Changes to a minibinder against an enterococcal immunoglobulin-like domain

The target was an immunoglobulin-like domain-containing protein from an unclassified Enterococcus.

Target sequence: MNIFKNQQRPKPPQLEIQINDYNVSNDQQISGFYTGGVLEQAKLIVNSAVLSTGGDFDNGNFTYWVGVNVLTTSDTVQLEFYSGGSLVTTKEVNITED

Starting binder: DKLKLISAAAEEIKELIEEVIKEASPDEKITAKQLKQSLDVFKSAYDNLTDAKMVKILEQNLRDSRELLSEIKSDNAKEAIKIIDDILNN

Folding the sequences together gives this model.
Amino acid sequence: MNIFKNQQRPKPPQLEIQINDYNVSNDQQISGFYTGGVLEQAKLIVNSAVLSTGGDFDNGNFTYWVGVNVLTTSDTVQLEFYSGGSLVTTKEVNITED
Amino acid sequence: DKLKLISAAAEEIKELIEEVIKEASPDEKITAKQLKQSLDVFKSAYDNLTDAKMVKILEQNLRDSRELLSEIKSDNAKEAIKIIDDILNN
């Protein structure tokens, strides 16, 4: 018997993104994974300015090239994630160092 | 100094790298994407030379681009590497 509000429907998949810590001492690219959606491009935002656009998104795993000595632990670093040319979400990138 | 050498070659480096990206083979597509992103950083740093952080990025960006270029089989990549090496070994 339902109280009709108790019907259990699967929720639509929601986009989940996890970004690995970026270690400025050892890493040249940001990496992570995503589920529940399609991502095709990202933008690297450093201290509120777009530094580059790109990223490689493959079957729920992504990498984003940065380069050596581009980021520091004092930077505010974000990735904007895009699907079909539209911004889907923005995530902070946690910066570490040895 | 290296900034003057970089300024003198900046347009040629950009043009060569753009051609390398266009001509990359399917097996080189990931490296070409990384190279395009490295070129974006180069352009951003070069357009903002009054920022000391961007000046520091510029030489290392050429080292990063040089490494990416070495993974692409192309005469344009070899030429870009030669120009970059001339700057880095001044």

All structures here were generated by modelling, and the effects on binding were predicted by scoring them, not measured.

The first mutant, Thr50Gln, was far inferior to the starting binder by the score. Thr50 lay in a binder loop with no consistent target contact, and with Gln the binder could not be placed reliably. The contacts did not explain this.

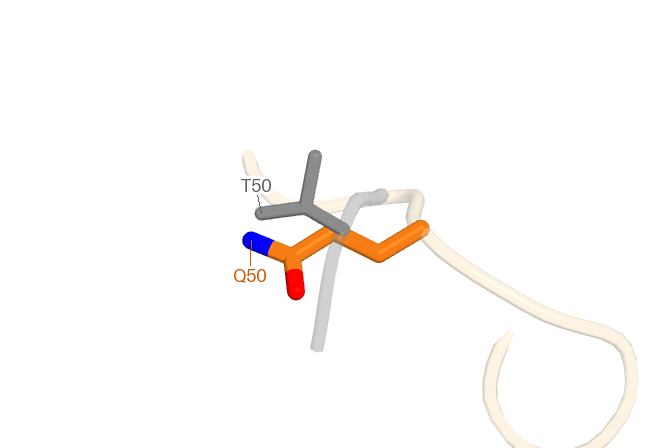
Thr50Gln overlaid on the parent pose, with the old side chain gray and the new one orange; no target residue (blue in close-ups) is near enough to draw. Throughout, dashed lines are the polar contacts of just the one model drawn; the description keeps to bonds found in a majority of the models.

Gln34Leu with Ser38Val, both in helix 2, lowered predicted affinity. Gln34 had hydrogen bonded to target Gln29 and rested against target Trp65, whereas Leu only grazed them. Val38 sat more closely on Trp65 than Ser had, but the binder shifted. Its Lys36 and Gln37 lost backbone hydrogen bonds to target Thr53 and Gly55, and new polar contacts from Lys33 and Gln37 apparently did not compensate.

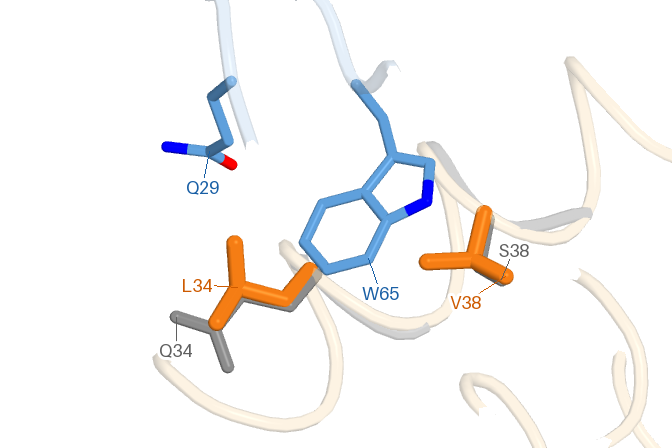
Gln34Leu and Ser38Val with target Gln29 and Trp65, the old binder overlaid on the new pose.

Val41Asn gave a large predicted loss. This helix 2 valine had leaned on target Leu51, and the mutant had no dependable binding mode. A polar amide was probably a poor partner for that hydrophobic side chain.

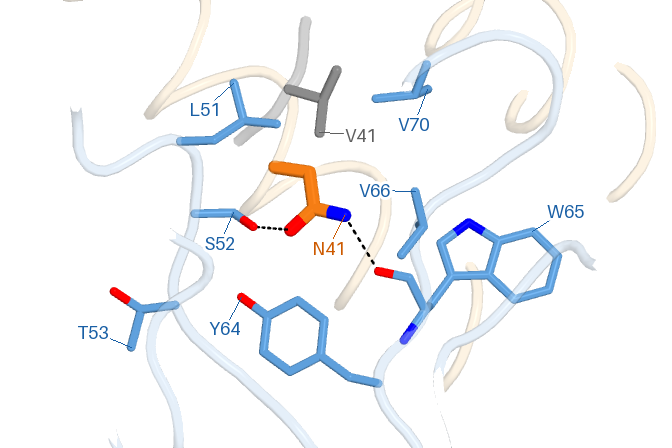
Val41Asn with nearby target residues, including Leu51, Tyr64 and Trp65.

The calculation strongly disfavored Lys33Phe with Gln34Arg. These helix 2 changes removed the lysine that paired with target Asp56 and the glutamine that met target Gln29 and Trp65. No convincing complex emerged, and either bulky replacement could have been responsible.

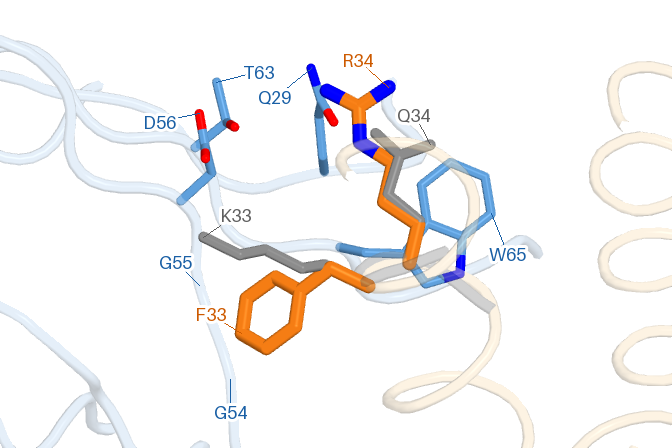
Lys33Phe and Gln34Arg overlaid on the parent pose, near target Gln29, Asp56 and Trp65.

Met54Arg, in helix 3, was predicted to be highly deleterious. Met54 had only brushed target Leu51, yet Arg left the docking uncertain. A charge beside that nonpolar surface may have been costly, though so light a contact explained little.

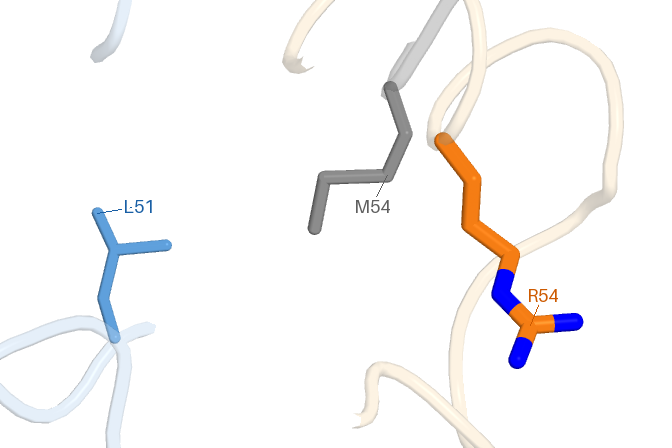
Met54Arg beside target Leu51.

Predicted affinity was much lower for Gln37Leu with Asp64Ser. From helix 2, Gln37 had nestled against target Gly54 and Trp65 and hydrogen bonded to the backbone of Gly55 and Trp65. From helix 3, Asp64 had contacted target Gly67 and Val68, bonding to the latter's backbone. Leu cannot make side-chain hydrogen bonds and Ser has less reach, so either might explain why the mutant had no reliable placement.

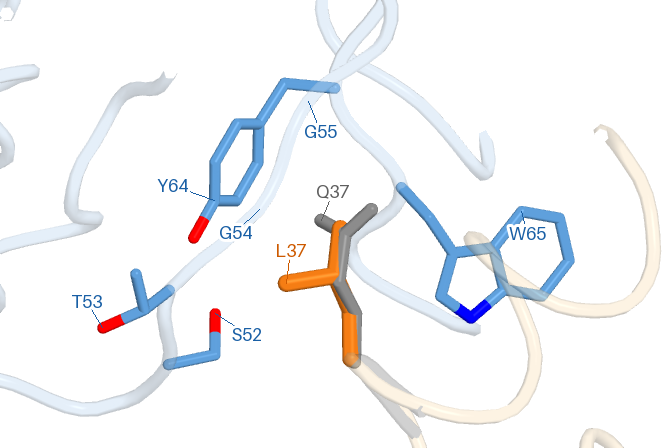
Gln37Leu overlaid on the parent pose, near target Gly54, Gly55 and Trp65.

Asp40Glu with Leu68Val was far inferior by the score. Asp40, in helix 2, had lain against target Ser52 and bonded to the Thr53 backbone, while Leu68, in helix 3, had covered part of target Trp65. The model could not dock this mutant with any certainty. Both changes kept the chemistry but altered length, suggesting that reach mattered at one or both sites.

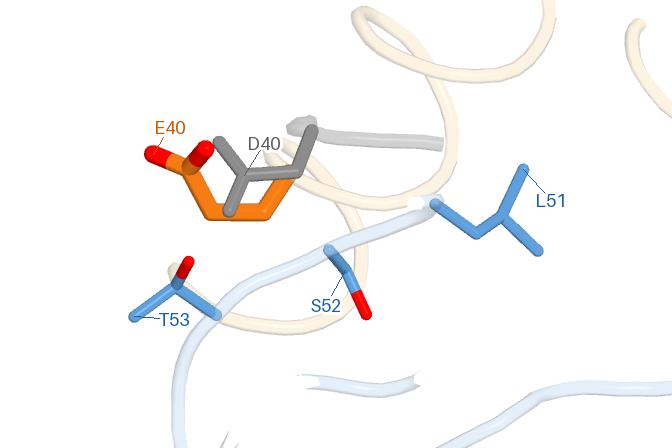
Asp40Glu near target Leu51, Ser52 and Thr53.

Lys53Thr with Gln60Glu, both in helix 3, produced a predicted loss. Lys53 had made a salt bridge to target Asp75 and a hydrogen bond to the backbone of target Val70, while the short Thr kept no lasting contact. Glu60 touched target Asn69 where Gln had touched Val68. Losing the lysine's interactions was a plausible cause, though neither change was tested alone.

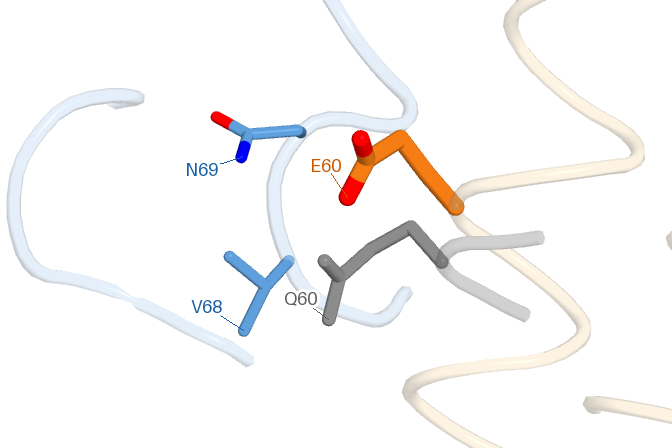
Gln60Glu with target Val68 and Asn69.

Gln37Arg with Ile57Leu was heavily disfavored by the calculation. The binder adopted a different pose. Arg37 left the glutamine's site at target Gly54, Gly55 and Trp65 to contact Val46 and Leu51, bond to the Val70 backbone and pair with Asp75. Residue 57, in helix 3, moved from target Val70 to Trp65. Even with a new salt bridge, this arrangement seemed a poor substitute.

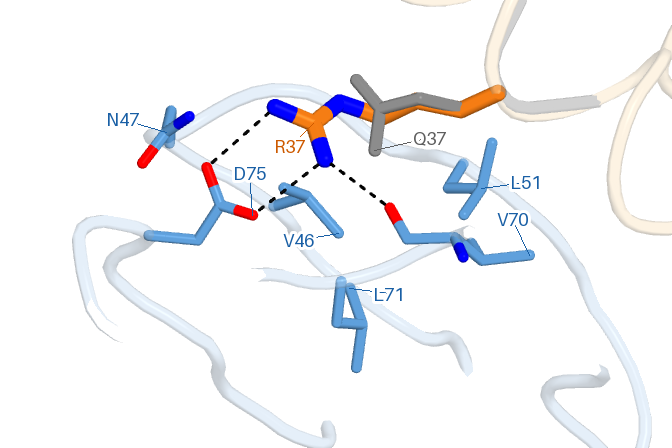
Gln37Arg near target Val46, Leu51, Val70 and Asp75, the old binder overlaid on the new pose.

Lys53Arg was predicted to be beneficial, and this mutant became the parent sequence. Arg kept both the salt bridge to target Asp75 and the bond to the Val70 backbone, while binder Gln37 gained contact with target Tyr64. The broad guanidinium group, with its several hydrogen bond donors, may have bridged the two acceptors more easily than lysine's single amine.

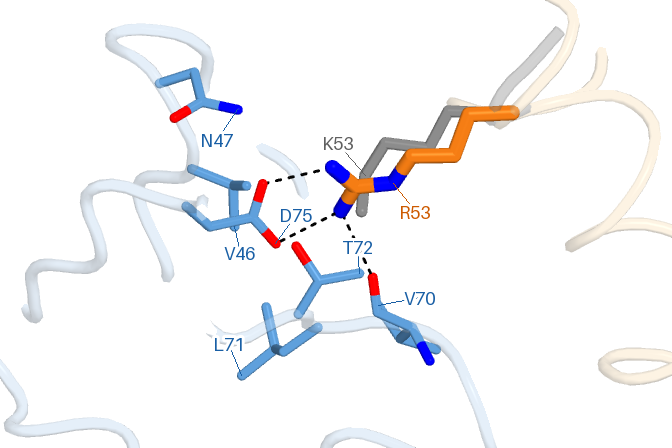
Lys53Arg with nearby target residues, including Val70 and Asp75.

Ser44Thr with Leu68Phe raised predicted affinity, and both changes were carried forward. In helix 2, Thr44 lay against target Leu51 without the backbone hydrogen bond that Ser had made. Phe68 stayed on target Trp65, offering the indole a broader, aromatic face. Better nonpolar contact at either site could account for the gain.

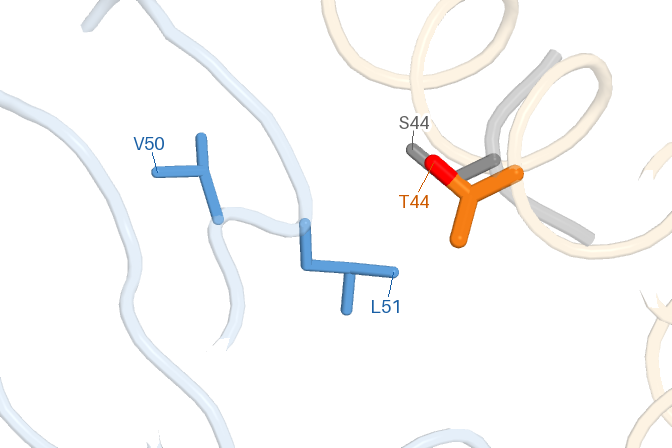
Ser44Thr beside target Val50 and Leu51.

Lys33Leu with Thr44Tyr was superior by the score and became the new parent sequence. Leu33 gave up the salt bridge to target Asp56 and instead rested on Gly55 and Asp56. Tyr44 reached across target Ala49 as well as Leu51, although binder Val41 lost its contact with Leu51. The added coverage may have outweighed an exposed ion pair, but the credit could not be divided between the changes.

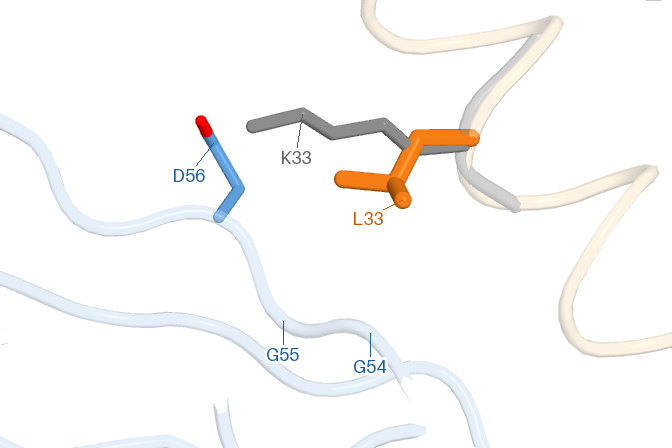
Lys33Leu near target Gly54, Gly55 and Asp56.

Ser38Asn with Arg53Ser brought a large predicted loss. Ser38 had only skimmed target Trp65, whereas Arg53 had held target Asp75 and the Val70 backbone. No trustworthy pose was found. As with Thr earlier, a short neutral residue at 53 probably could not replace those interactions, though Asn38 may also have contributed.

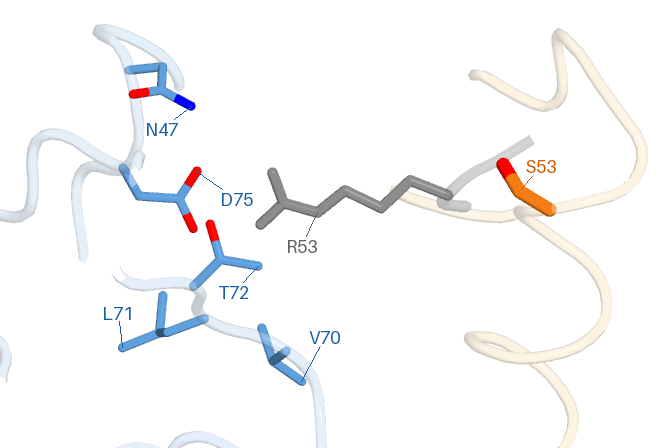
Arg53Ser overlaid on the parent pose, near target Val70 and Asp75.

Ile57Leu with Asp64Ala was predicted to be strongly deleterious. Ile57 had sat on target Val70, and Asp64 in this parent touched target Trp65 and Val68 while bonding to the Val68 backbone. The mutant's placement was uncertain. Ala could not supply that bond, and Leu may have fitted Val70 differently from the beta-branched Ile.

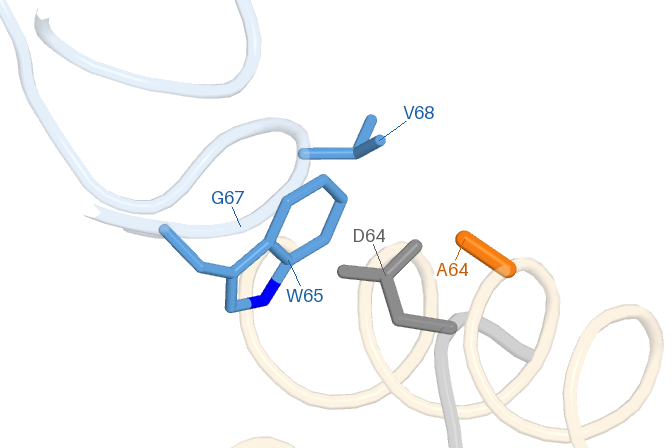
Asp64Ala overlaid on the parent pose, near target Trp65, Gly67 and Val68.

For Leu33Tyr with Asp64Phe, predicted affinity was far lower. Rings replaced the leucine on target Gly55 and Asp56 and the aspartate bonded to the Val68 backbone, and no credible complex resulted. Either ring may have crowded the interface, and Phe also lacked the aspartate's hydrogen bond acceptors.

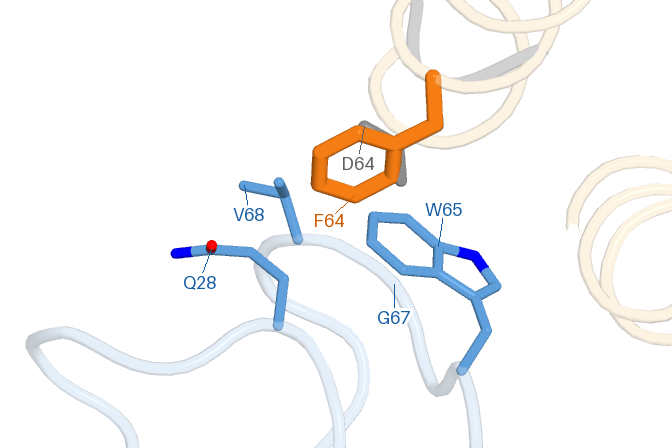
Asp64Phe overlaid on the parent pose, near target Trp65, Gly67 and Val68.

The calculation strongly disfavored Leu33Glu with Gln37Leu. The binder again had no well-defined position. In the parent pose, Glu33 would have brought a negative charge close to target Asp56, and Leu37 would have forfeited the backbone bonds to target Gly55 and Trp65. Either could have been enough.

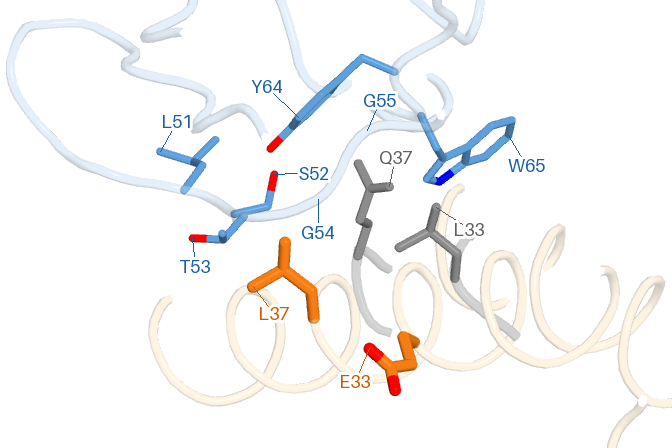
Gln37Leu and Leu33Glu overlaid on the parent pose, near target Gly54, Gly55, Tyr64 and Trp65.

Phe68Tyr was far inferior to the parent sequence by the score. Phe had lain against target Trp65, and adding just a hydroxyl left the binding mode unresolved. The hydroxyl may have lacked room or a partner, but the contacts did not show why the cost was so high.

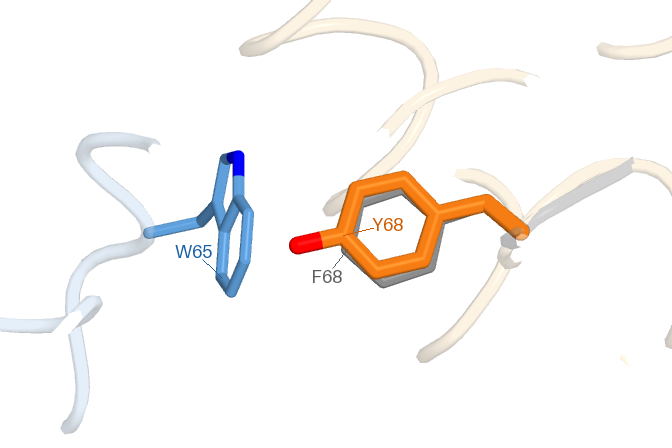
Phe68Tyr overlaid on the parent pose, beside target Trp65.

Ile30Glu with Gln60Ile led to a large predicted loss. Ile30, in helix 2, had rested against target Asp56, and Glu put a like charge beside it. Ile60 kept the glutamine's contact with target Val68 and added Asn69, but binder Asp64 no longer sat against Val68. Repulsion was a likely contributor, although Ile60 could have shared the blame.

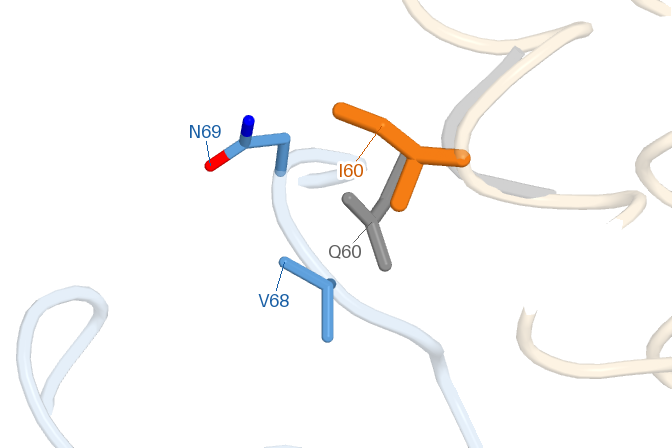
Gln60Ile with target Val68 and Asn69.

Tyr44Asp sharply lowered predicted affinity. The ring that had covered target Ala49 and Leu51 gave way to a small carboxylate, and the binder could no longer be docked reliably. Since the small, neutral Ser and Thr had supported a pose in earlier parents, charge against this hydrophobic patch probably mattered along with the lost surface.

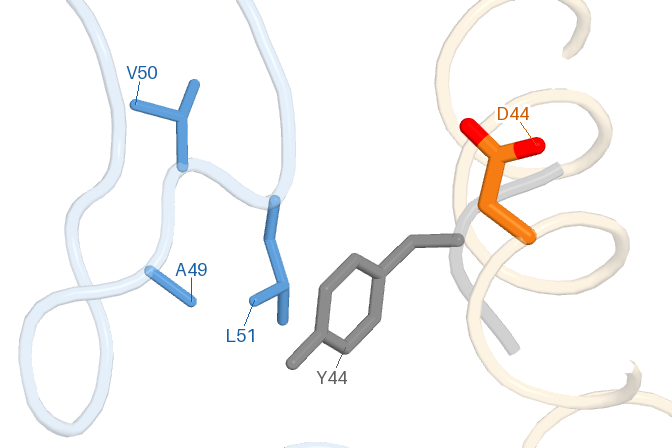
Tyr44Asp overlaid on the parent pose, near target Ala49, Val50 and Leu51.

The best design carried Lys33Leu, Ser44Tyr (by way of Thr), Lys53Arg and Leu68Phe. It was far superior to the starting binder by the score, and its interface was modelled with confidence.

Final binder: DKLKLISAAAEEIKELIEEVIKEASPDEKITALQLKQSLDVFKYAYDNLTDARMVKILEQNLRDSREFLSEIKSDNAKEAIKIIDDILNN

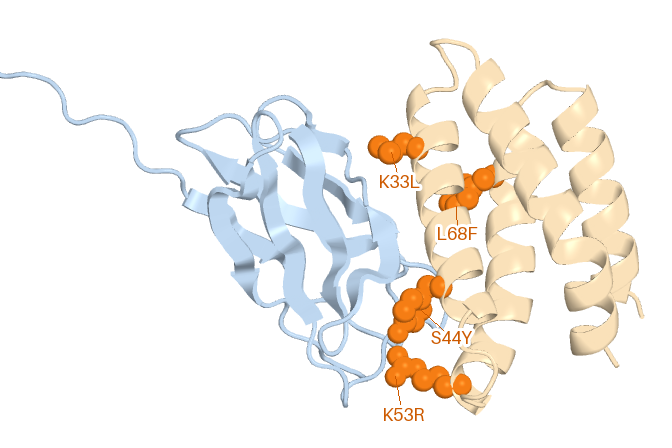
The final complex, with the target pale blue, the binder pale orange and the changed side chains as orange spheres.

Overall, the predictions favored a binder whose helices 2 and 3 combined nonpolar coverage with hydrogen bonds to the target backbone. The coverage came from Tyr44 over target Ala49 and Leu51, Phe68 on Trp65, Ile57 on Val70, and Ile30 and Leu33 around Asp56. The backbone bonds came from Gln37 to target Gly55 and Trp65, Lys36 and Asp40 to Thr53, and Asp64 to Val68. Position 53 did best with a long, positively charged side chain, Arg over Lys, reaching target Asp75 and the Val70 backbone.

The calculations argued against Asn41, Asp44 or Arg54 near target Leu51, Tyr at 68, and Gln in place of loop residue Thr50. They also disfavored acidic residues at 30 or 33 near target Asp56, aromatic rings at 33, and every tested replacement of Gln37, Asp40, Ile57 or Asp64, though those warnings rested on paired changes and were less certain.